# Side-chain mutations at a modelled minibinder interface

The target is a methylene-tetrahydrofolate reductase C-terminal-like domain-containing protein.

Target sequence: MQIPAAFEPPGKRPPAGDHGRLRFFSIRHARLMENLYAAFEPILVRLHPVWARIGYTRLERPVAAVESAVKGALFDCRMCGQCILSSTGMSCPMNCPKNLRNGPCGGVRQDGHCEVYPEMPCVWVKAWEGSRLMRDGDRIAEVQPPIDHRRKGESSWLRVAREKNGAVAPAPKPH

Starting binder sequence: EFYYYYEKFKNKKFKSLKELRLFYLEKYFSLYEELKKSKDPKEVKIMMRYIMQEYNEKLQKLEQ

Predicted complex (target, then binder):
């Protein structure tokens, strides 16, 4: 049985070539990435009055562009808008061709590579490896909500800043 | 080997969804480590698929 319709056609899902080079460094050093984010997130959240004064709507495009560049280089981020890197060992599960956000498919090859894209290591194998290095690695067992396609391209950083300050429930933007 | 895993865990009860999920992820990746070394990877992969099938069945029971 094929994975159902939450999986959009992959479009351009490149194999883990040069784009994946820093991704695997980030996973091998998942504890370091965890520590860096733990330092970054409180600053992001504390500056909420600044973000609110400028306007979250006005900030969305430039922050998403910076976020896309940084997380694309470090994690091969697909800008899903609902980042769960801290729960998945710094291995972005949106690189799974089946888009499985809550566990592996069971089809991993003996060499640890994806059954769909054999040149790419299975993202869930790498997620497990990264999770075992992290202080809060058992978060990999936390249930993640279904992907909301309306959030694609949105900044996860701005979402975290708004939500941690008690802002409006994360209603997807129309259009 | 397959029946050993099945018999040992089929009646295990879990206090939370996170505990259930962590248990099955640990078993899955333990089997993956055996897969890497195995001279008969086909048998190990069958066990890995079975573990994920059992996980999904227990998950569905908890959602109901």
């Amino acid at each position: 049985m094929q994975i159902p319709a939450a999986f959009e056609p992959p479009g351009k899902r490149p194999p883990a070539g040069d784009h994946g080079r820093l991704r695997f460094f980030s996973i091998r050093h998942a504890r370091l990435m965890e520590n860096l984010y733990a330092a970054f997130e409180p600053i992001l959240v504390r500056l909420h009055p600044v973000w609110a004064r400028i306007g979250y709507t006005r900030l969305e495009r430039p922050v998403a562009a910076v976020e896309s560049a940084v997380k694309g280089a470090l994690f091969d981020c697909r800008m899903c808008g609902q980042c769960i890197l801290s729960s998945t060992g710094m291995s972005c599960p949106m690189n799974c061709p089946k888009n499985l956000r809550n566990g592996p498919c069971g089809g991993v090859r003996q060499d640890g590579h994806c059954e769909v894209y054999p040149e790419m290591p299975c993202v869930w194998v790498k997620a497990w490896e990264g999770s075992r290095l992290m202080r809060d690695g058992d978060r990999i067992a936390e249930v993640q909500p279904p992907i909301d396609h309306r959030r694609k391209g949105e900044s996860s950083w701005l979402r975290v800043a708004r939500e941690k300050n008690g802002a409006v429930a994360p209603a997807p933007k129309p259009h | 080997e397959f029946y050993y895993y099945y018999e040992k865990f089929k009646n295990k009860k879990f206090k939370s969804l996170k505990e259930l999920r962590l248990f099955y992820l640990e078993k899955y990746f333990s089997l993956y480590e055996e897969l890497k070394k195995s001279k008969d990877p086909k048998e190990v992969k069958i066990m890995m698929r079975y573990i994920m099938q059992e996980y999904n069945e227990k998950l569905q029971k908890l959602e109901q």

All structures and effects on binding described here are computed predictions, not measurements.

## 1. Leucine 17 to tryptophan, phenylalanine 29 to tryptophan

In the starting binder, Leu17 rests on the target's Val143, and Phe29 sits against its Pro104, Trp124, Val125 and Trp128. With both mutations, the modelled interface deteriorates sharply. The tryptophans keep these partners, but binder Lys18 and Leu22 lose target Ala141 and Trp128, respectively, suggesting that the extra bulk displaces their helix.

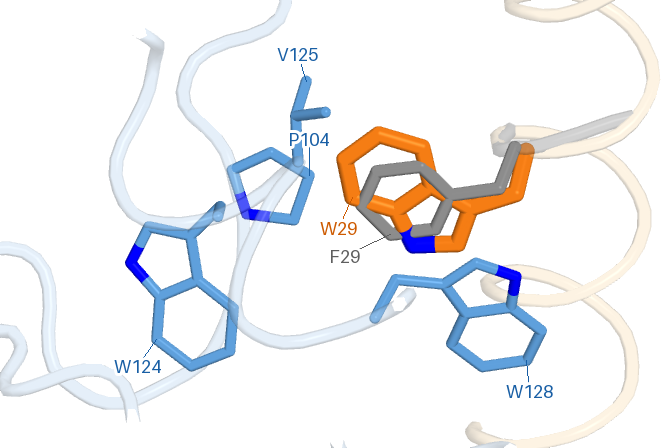
Phenylalanine 29 (gray) to tryptophan (orange), with target Pro104, Trp124, Val125 and Trp128 (blue). The close-ups each come from a single predicted structure, whose polar contacts are dashed; the text counts only contacts that most of the models share.

## 2. Lysine 36 to asparagine, lysine 45 to leucine

Binder Lys36 grazes the target's Gln110, and Lys45 brushes its loop at Gly107–Arg109. The modelled interface deteriorates. Both replacements make only marginal contact, and the backbones of binder Leu35 and Ser38 lose their hydrogen bonds to Gln110, which may account for the decline.

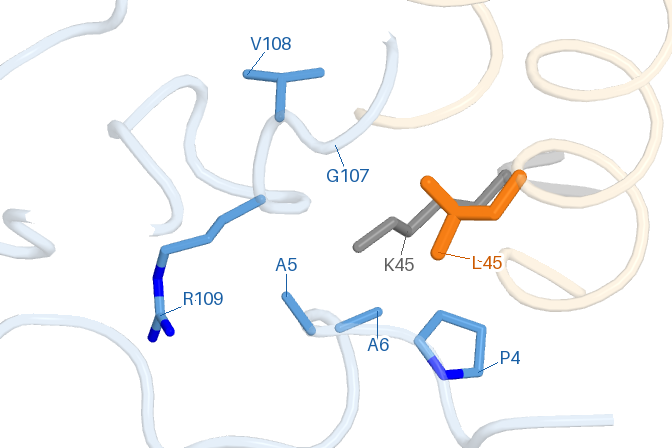
Lysine 45 to leucine, with target Gly107, Val108 and Arg109.

## 3. Leucine 17 to alanine, leucine 22 to glutamine

Binder Leu17 contacts target Val143, while Leu22 lies against target Trp128, Asp138 and Ala141. The modelled interface holds roughly level, and the starting design remains the running best. Ala17 scarcely reaches Val143 and Gln22 retains only Ala141, so the packing of these leucines appears dispensable.

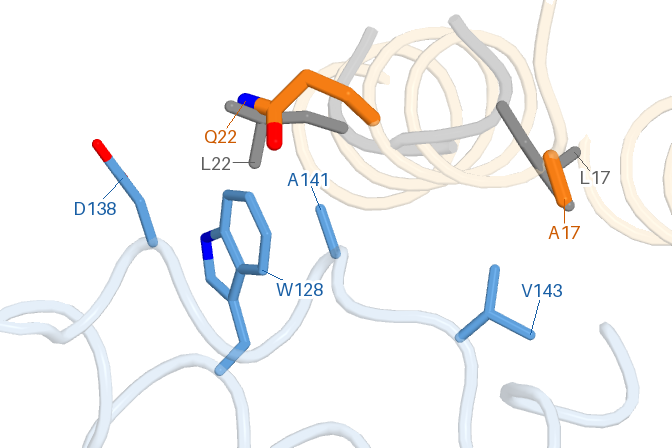
Leucine 17 to alanine and leucine 22 to glutamine, with target Trp128, Asp138, Ala141 and Val143.

## 4. Phenylalanine 29 to valine, lysine 36 to leucine

Binder Phe29 covers the hydrophobic patch around target Trp124, whereas Lys36 only skims target Gln110. Here the modelled interface deteriorates severely. The binder cannot be placed reliably, so its new contacts are unknown. Valine is probably too short for the patch, although its effect is not isolated.

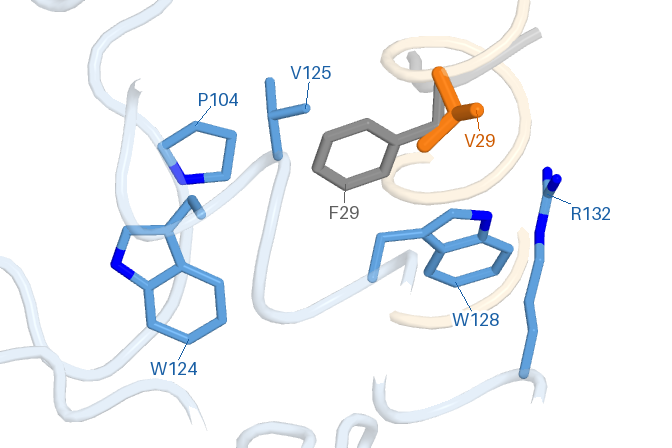
Phenylalanine 29 to valine, with target Pro104, Trp124, Val125 and Trp128.

## 5. Tyrosine 28 to valine, phenylalanine 29 to leucine

Binder Tyr28 lies on target Pro104 and Gly106, beside Phe29 on the hydrophobic patch. Replacing both makes the modelled interface deteriorate greatly. No dependable binding arrangement emerges. The replacements are still nonpolar, which suggests that this surface also needs the breadth of an aromatic ring.

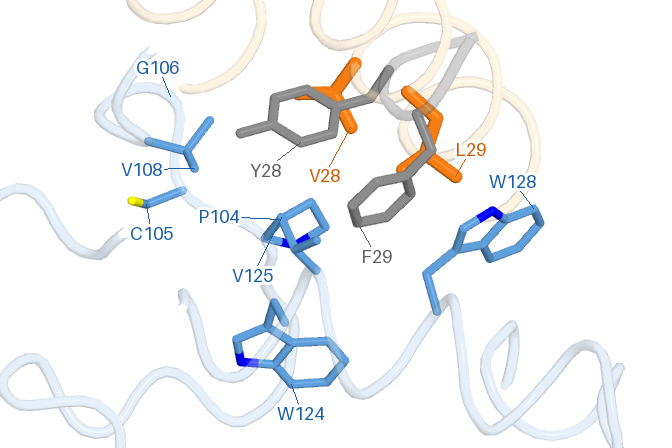
Tyrosine 28 to valine and phenylalanine 29 to leucine, with target Pro104, Gly106, Trp124 and Trp128.

## 6. Leucine 25 to phenylalanine, tyrosine 28 to histidine

Binder Leu25 meets the target's Pro104, Trp128 and Ile140, and Tyr28 its Pro104 and Gly106. The modelled interface improves, and both mutations enter the running best. Phe25 keeps leucine's partners and adds target Gly103 and Ala141. His28 retains only Pro104, which binder Met52 no longer touches. Fuller packing by Phe25 is a plausible reason, though the two mutations cannot be credited separately.

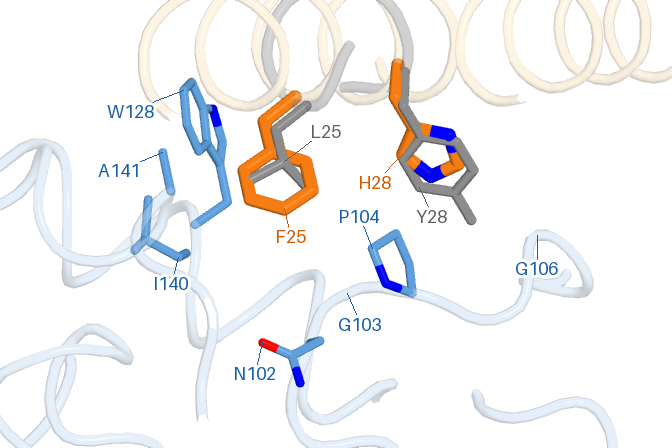
Leucine 25 to phenylalanine and tyrosine 28 to histidine, with target Gly103, Pro104, Trp128, Ile140 and Ala141.

## 7. Leucine 17 to threonine, arginine 21 to lysine

Binder Leu17 touches target Val143, and Arg21 hydrogen-bonds to the target backbone at Asn102 and Ala141. The modelled interface is about as good as before, and neither mutation is kept. Thr17 still meets Val143, while Lys21 bonds to target Asn102 and the backbone of Ile140 and Glu142. A long, cationic donor seems able to replace arginine, even though binder Lys18 loses its salt bridge to Glu142.

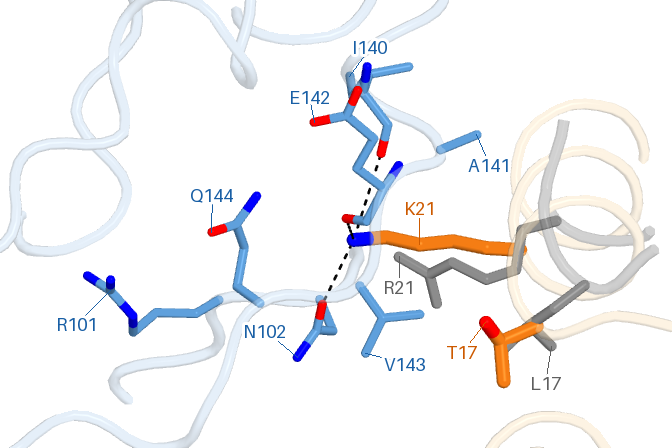
Leucine 17 to threonine and arginine 21 to lysine, with target Asn102 and Ile140–Val143.

## 8. Leucine 17 to isoleucine, lysine 18 to tyrosine

Binder Leu17 rests on target Val143, while Lys18 lies along target Asp138, Ala141 and Glu142, forming a salt bridge with the last. This pair improves the modelled interface and joins the running best. Ile17 only grazes Val143, whereas Tyr18 keeps lysine's packing partners and hydrogen-bonds to the Asp138 backbone. That bond and the ring's surface may outweigh the lost salt bridge, though Ile17 could also contribute.

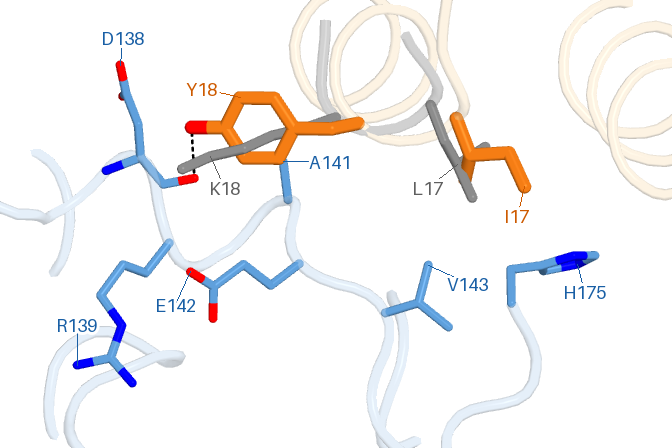
Leucine 17 to isoleucine and lysine 18 to tyrosine, with target Asp138, Ala141, Glu142 and Val143.

## 9. Phenylalanine 25 to tyrosine, leucine 35 to phenylalanine

Binder Phe25 sits among target Gly103, Pro104, Trp128, Ile140 and Ala141, and Leu35 holds target Gln110 through packing and a backbone hydrogen bond. The modelled interface deteriorates markedly. Phe35 keeps Gln110 and adds target Arg109. Tyr25 loses Ala141 and bonds to the backbone of target Asn102, while binder Arg21 loses its bond there, so the hydroxyl may compete with the arginine.

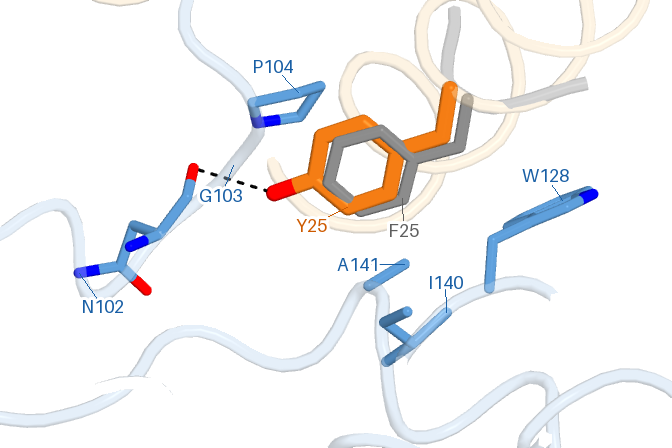
Phenylalanine 25 to tyrosine, with target Asn102, Pro104, Trp128 and Ile140.

## 10. Serine 30 to lysine, lysine 45 to glutamine

Binder Ser30 has no lasting target contact, but in the running best Lys45 hydrogen-bonds to the backbone of target Gly107 and Val108. With these mutations the modelled interface deteriorates. Lys30 finds no steady partner and Gln45 merely brushes the loop. The lost bonds probably matter more than a new salt bridge between binder Arg49 and target Glu115.

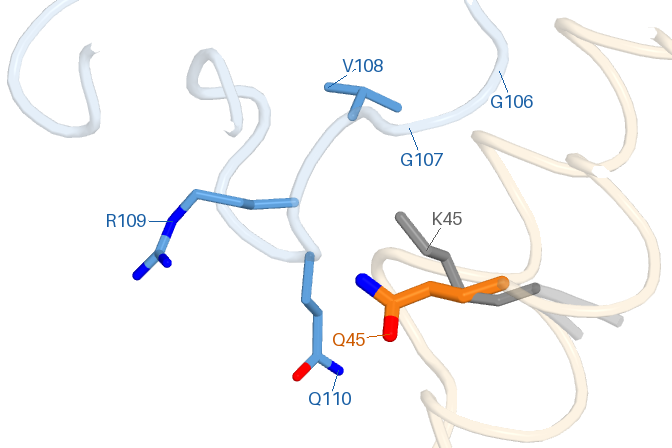
Lysine 45 to glutamine, with target Gly106–Gln110.

## 11. Serine 30 to lysine, leucine 35 to glutamine

Binder Ser30 stays largely clear of the target, while Leu35 leans on target Gln110. A large deterioration of the modelled interface follows. Lys30 remains unengaged. Gln35 keeps Gln110 and bonds to the backbone of target Val108, as binder Lys45 loses its own bond there. A polar residue at position 35 may therefore disturb the lysine's hold.

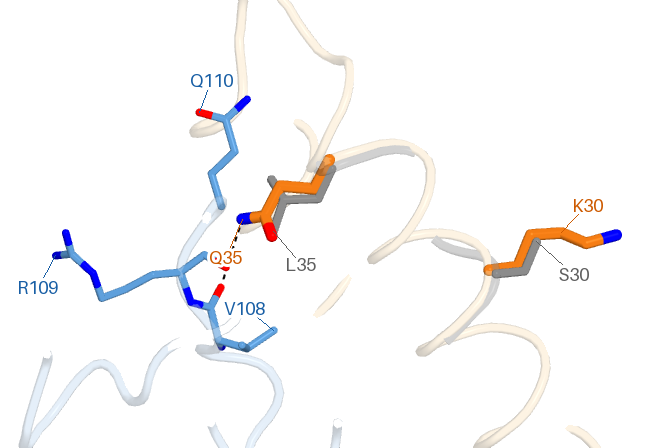
Serine 30 to lysine and leucine 35 to glutamine, with target Val108, Arg109 and Gln110.

## 12. Isoleucine 17 to lysine, arginine 21 to histidine

Binder Ile17 skims target Val143, and Arg21 now bonds to the target's Asn102 side chain and the backbone of Asn102, Ala141 and Glu142. The modelled interface deteriorates steeply. Both new residues touch Val143, but His21 makes none of those bonds, probably because it lacks arginine's reach. Binder Lys45 also loses its bonds to the target loop.

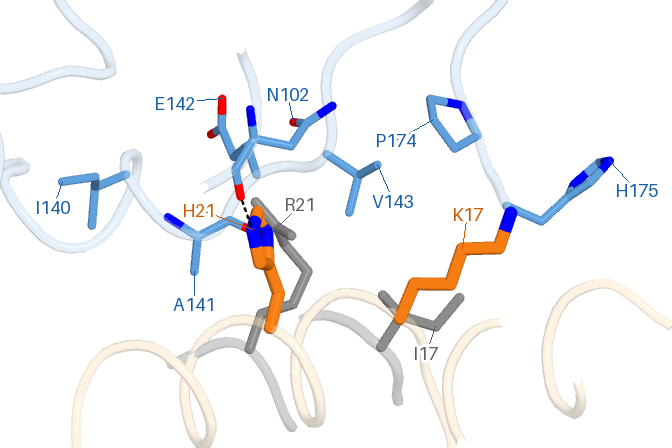
Isoleucine 17 to lysine and arginine 21 to histidine, with target Asn102 and Ala141–Val143.

## 13. Lysine 45 to aspartate, glutamate 63 to serine

Binder Lys45 donates hydrogen bonds to target Gly107 and Val108, whereas Glu63 has no regular partner on the target. The modelled interface deteriorates severely, leaving the binder's placement uncertain. Aspartate is short, negative and unable to donate to backbone carbonyls, making it the likelier cause.

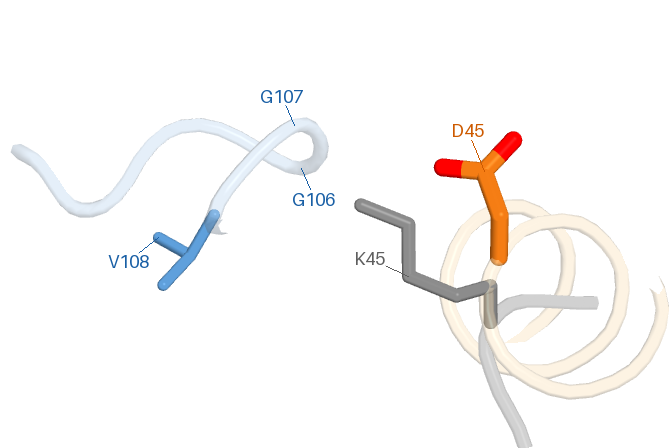
Lysine 45 to aspartate, with target Gly106, Gly107 and Val108.

## 14. Arginine 21 to histidine, glutamate 26 to threonine

Binder Arg21 links target Asn102 to Ala141 and Glu142, and binder Glu26 lies against target Trp128. In this trial the modelled interface deteriorates greatly. His21 keeps its packing but bonds only to the Ala141 backbone, and Thr26 loses Trp128. Together with trial 12, this suggests that histidine cannot sustain arginine's network.

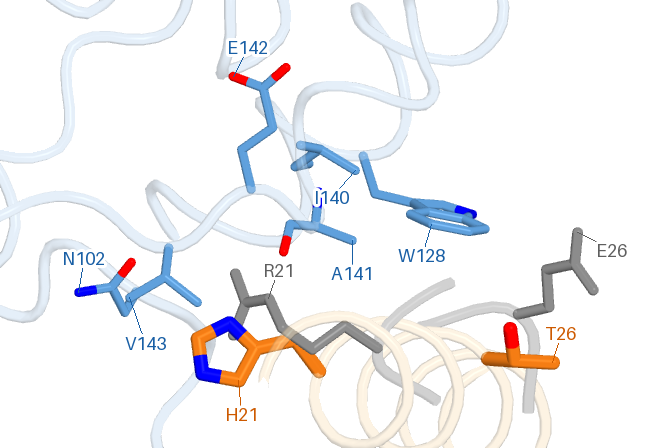
Arginine 21 to histidine and glutamate 26 to threonine, with target Asn102, Trp128, Ala141 and Glu142.

## 15. Phenylalanine 29 to methionine, leucine 35 to lysine

Binder Phe29 spans the target's Pro104, Trp124, Val125 and Trp128, and Leu35 contacts its Gln110. The modelled interface deteriorates sharply. Met29 reaches only Val125 and Trp128. Lys35 bonds to the backbone of target Val108, while binder Lys45 loses its loop bonds. Thinner packing and competition for the loop may both contribute.

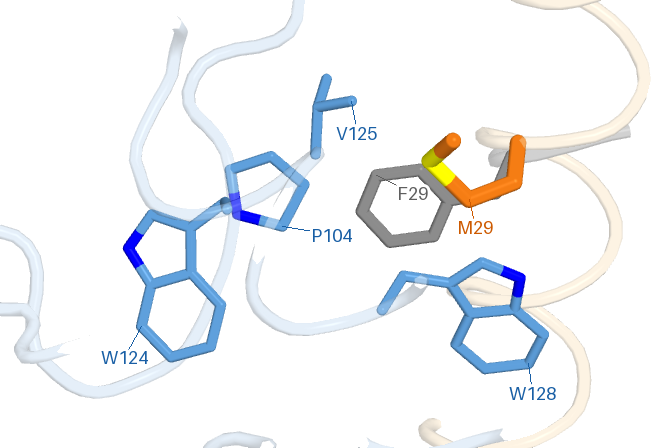
Phenylalanine 29 to methionine, with target Pro104, Trp124, Val125 and Trp128.

## 16. Phenylalanine 25 to arginine, glutamate 63 to aspartate

Binder Phe25 nestles against target Pro104, Trp128 and Ile140, while Glu63 makes no steady contact. The modelled interface deteriorates severely, and no trustworthy arrangement is predicted. Placing a charge on this nonpolar surface is a likelier explanation than shortening residue 63.

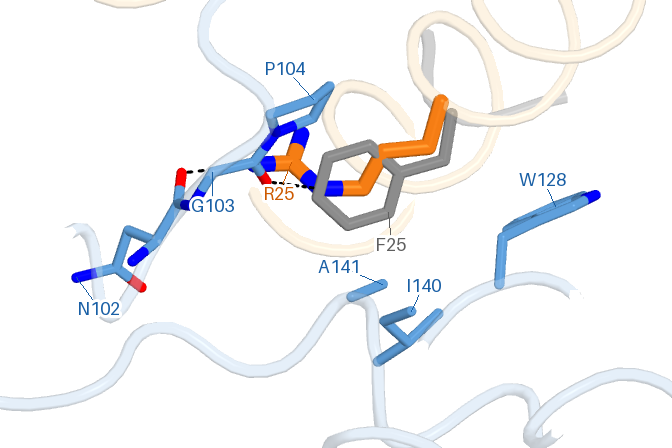
Phenylalanine 25 to arginine, with target Pro104, Trp128, Ile140 and Ala141.

## What the predictions favor

The best design comes from trial 8 and carries leucine 17 to isoleucine, lysine 18 to tyrosine, leucine 25 to phenylalanine and tyrosine 28 to histidine. Its modelled interface is confidently predicted and greatly improved over the start.

Final binder sequence: EFYYYYEKFKNKKFKSIYELRLFYFEKHFSLYEELKKSKDPKEVKIMMRYIMQEYNEKLQKLEQ

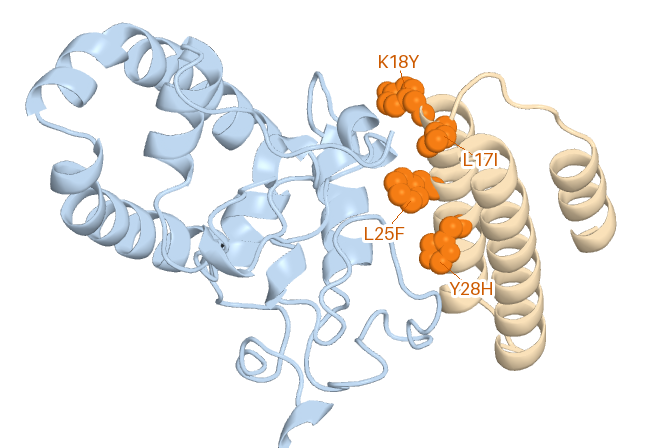
The final complex, with the target pale blue, the binder pale orange and the mutated side chains as orange spheres.

Because mutations come in pairs, preferences at single positions are inferences. At the center, the predictions favor phenylalanine at binder positions 25 and 29, covering target Pro104, Trp124, Val125, Trp128 and Ile140. Designs with tyrosine or arginine at 25, or tryptophan, valine, leucine or methionine at 29, fare much worse.

Around this core, they favor donors that reach the target's backbone: tyrosine at binder position 18 for Asp138, arginine at 21 for Asn102, Ala141 and Glu142, and lysine at 45 for Gly107 and Val108. Lysine is tolerated at 21, as are smaller residues at 17 and glutamine at 22. The predictions argue against histidine at 21, against neutral or acidic replacements at 45, and against exchanging binder Leu35 for a polar residue that may compete with Lys45 for the target loop.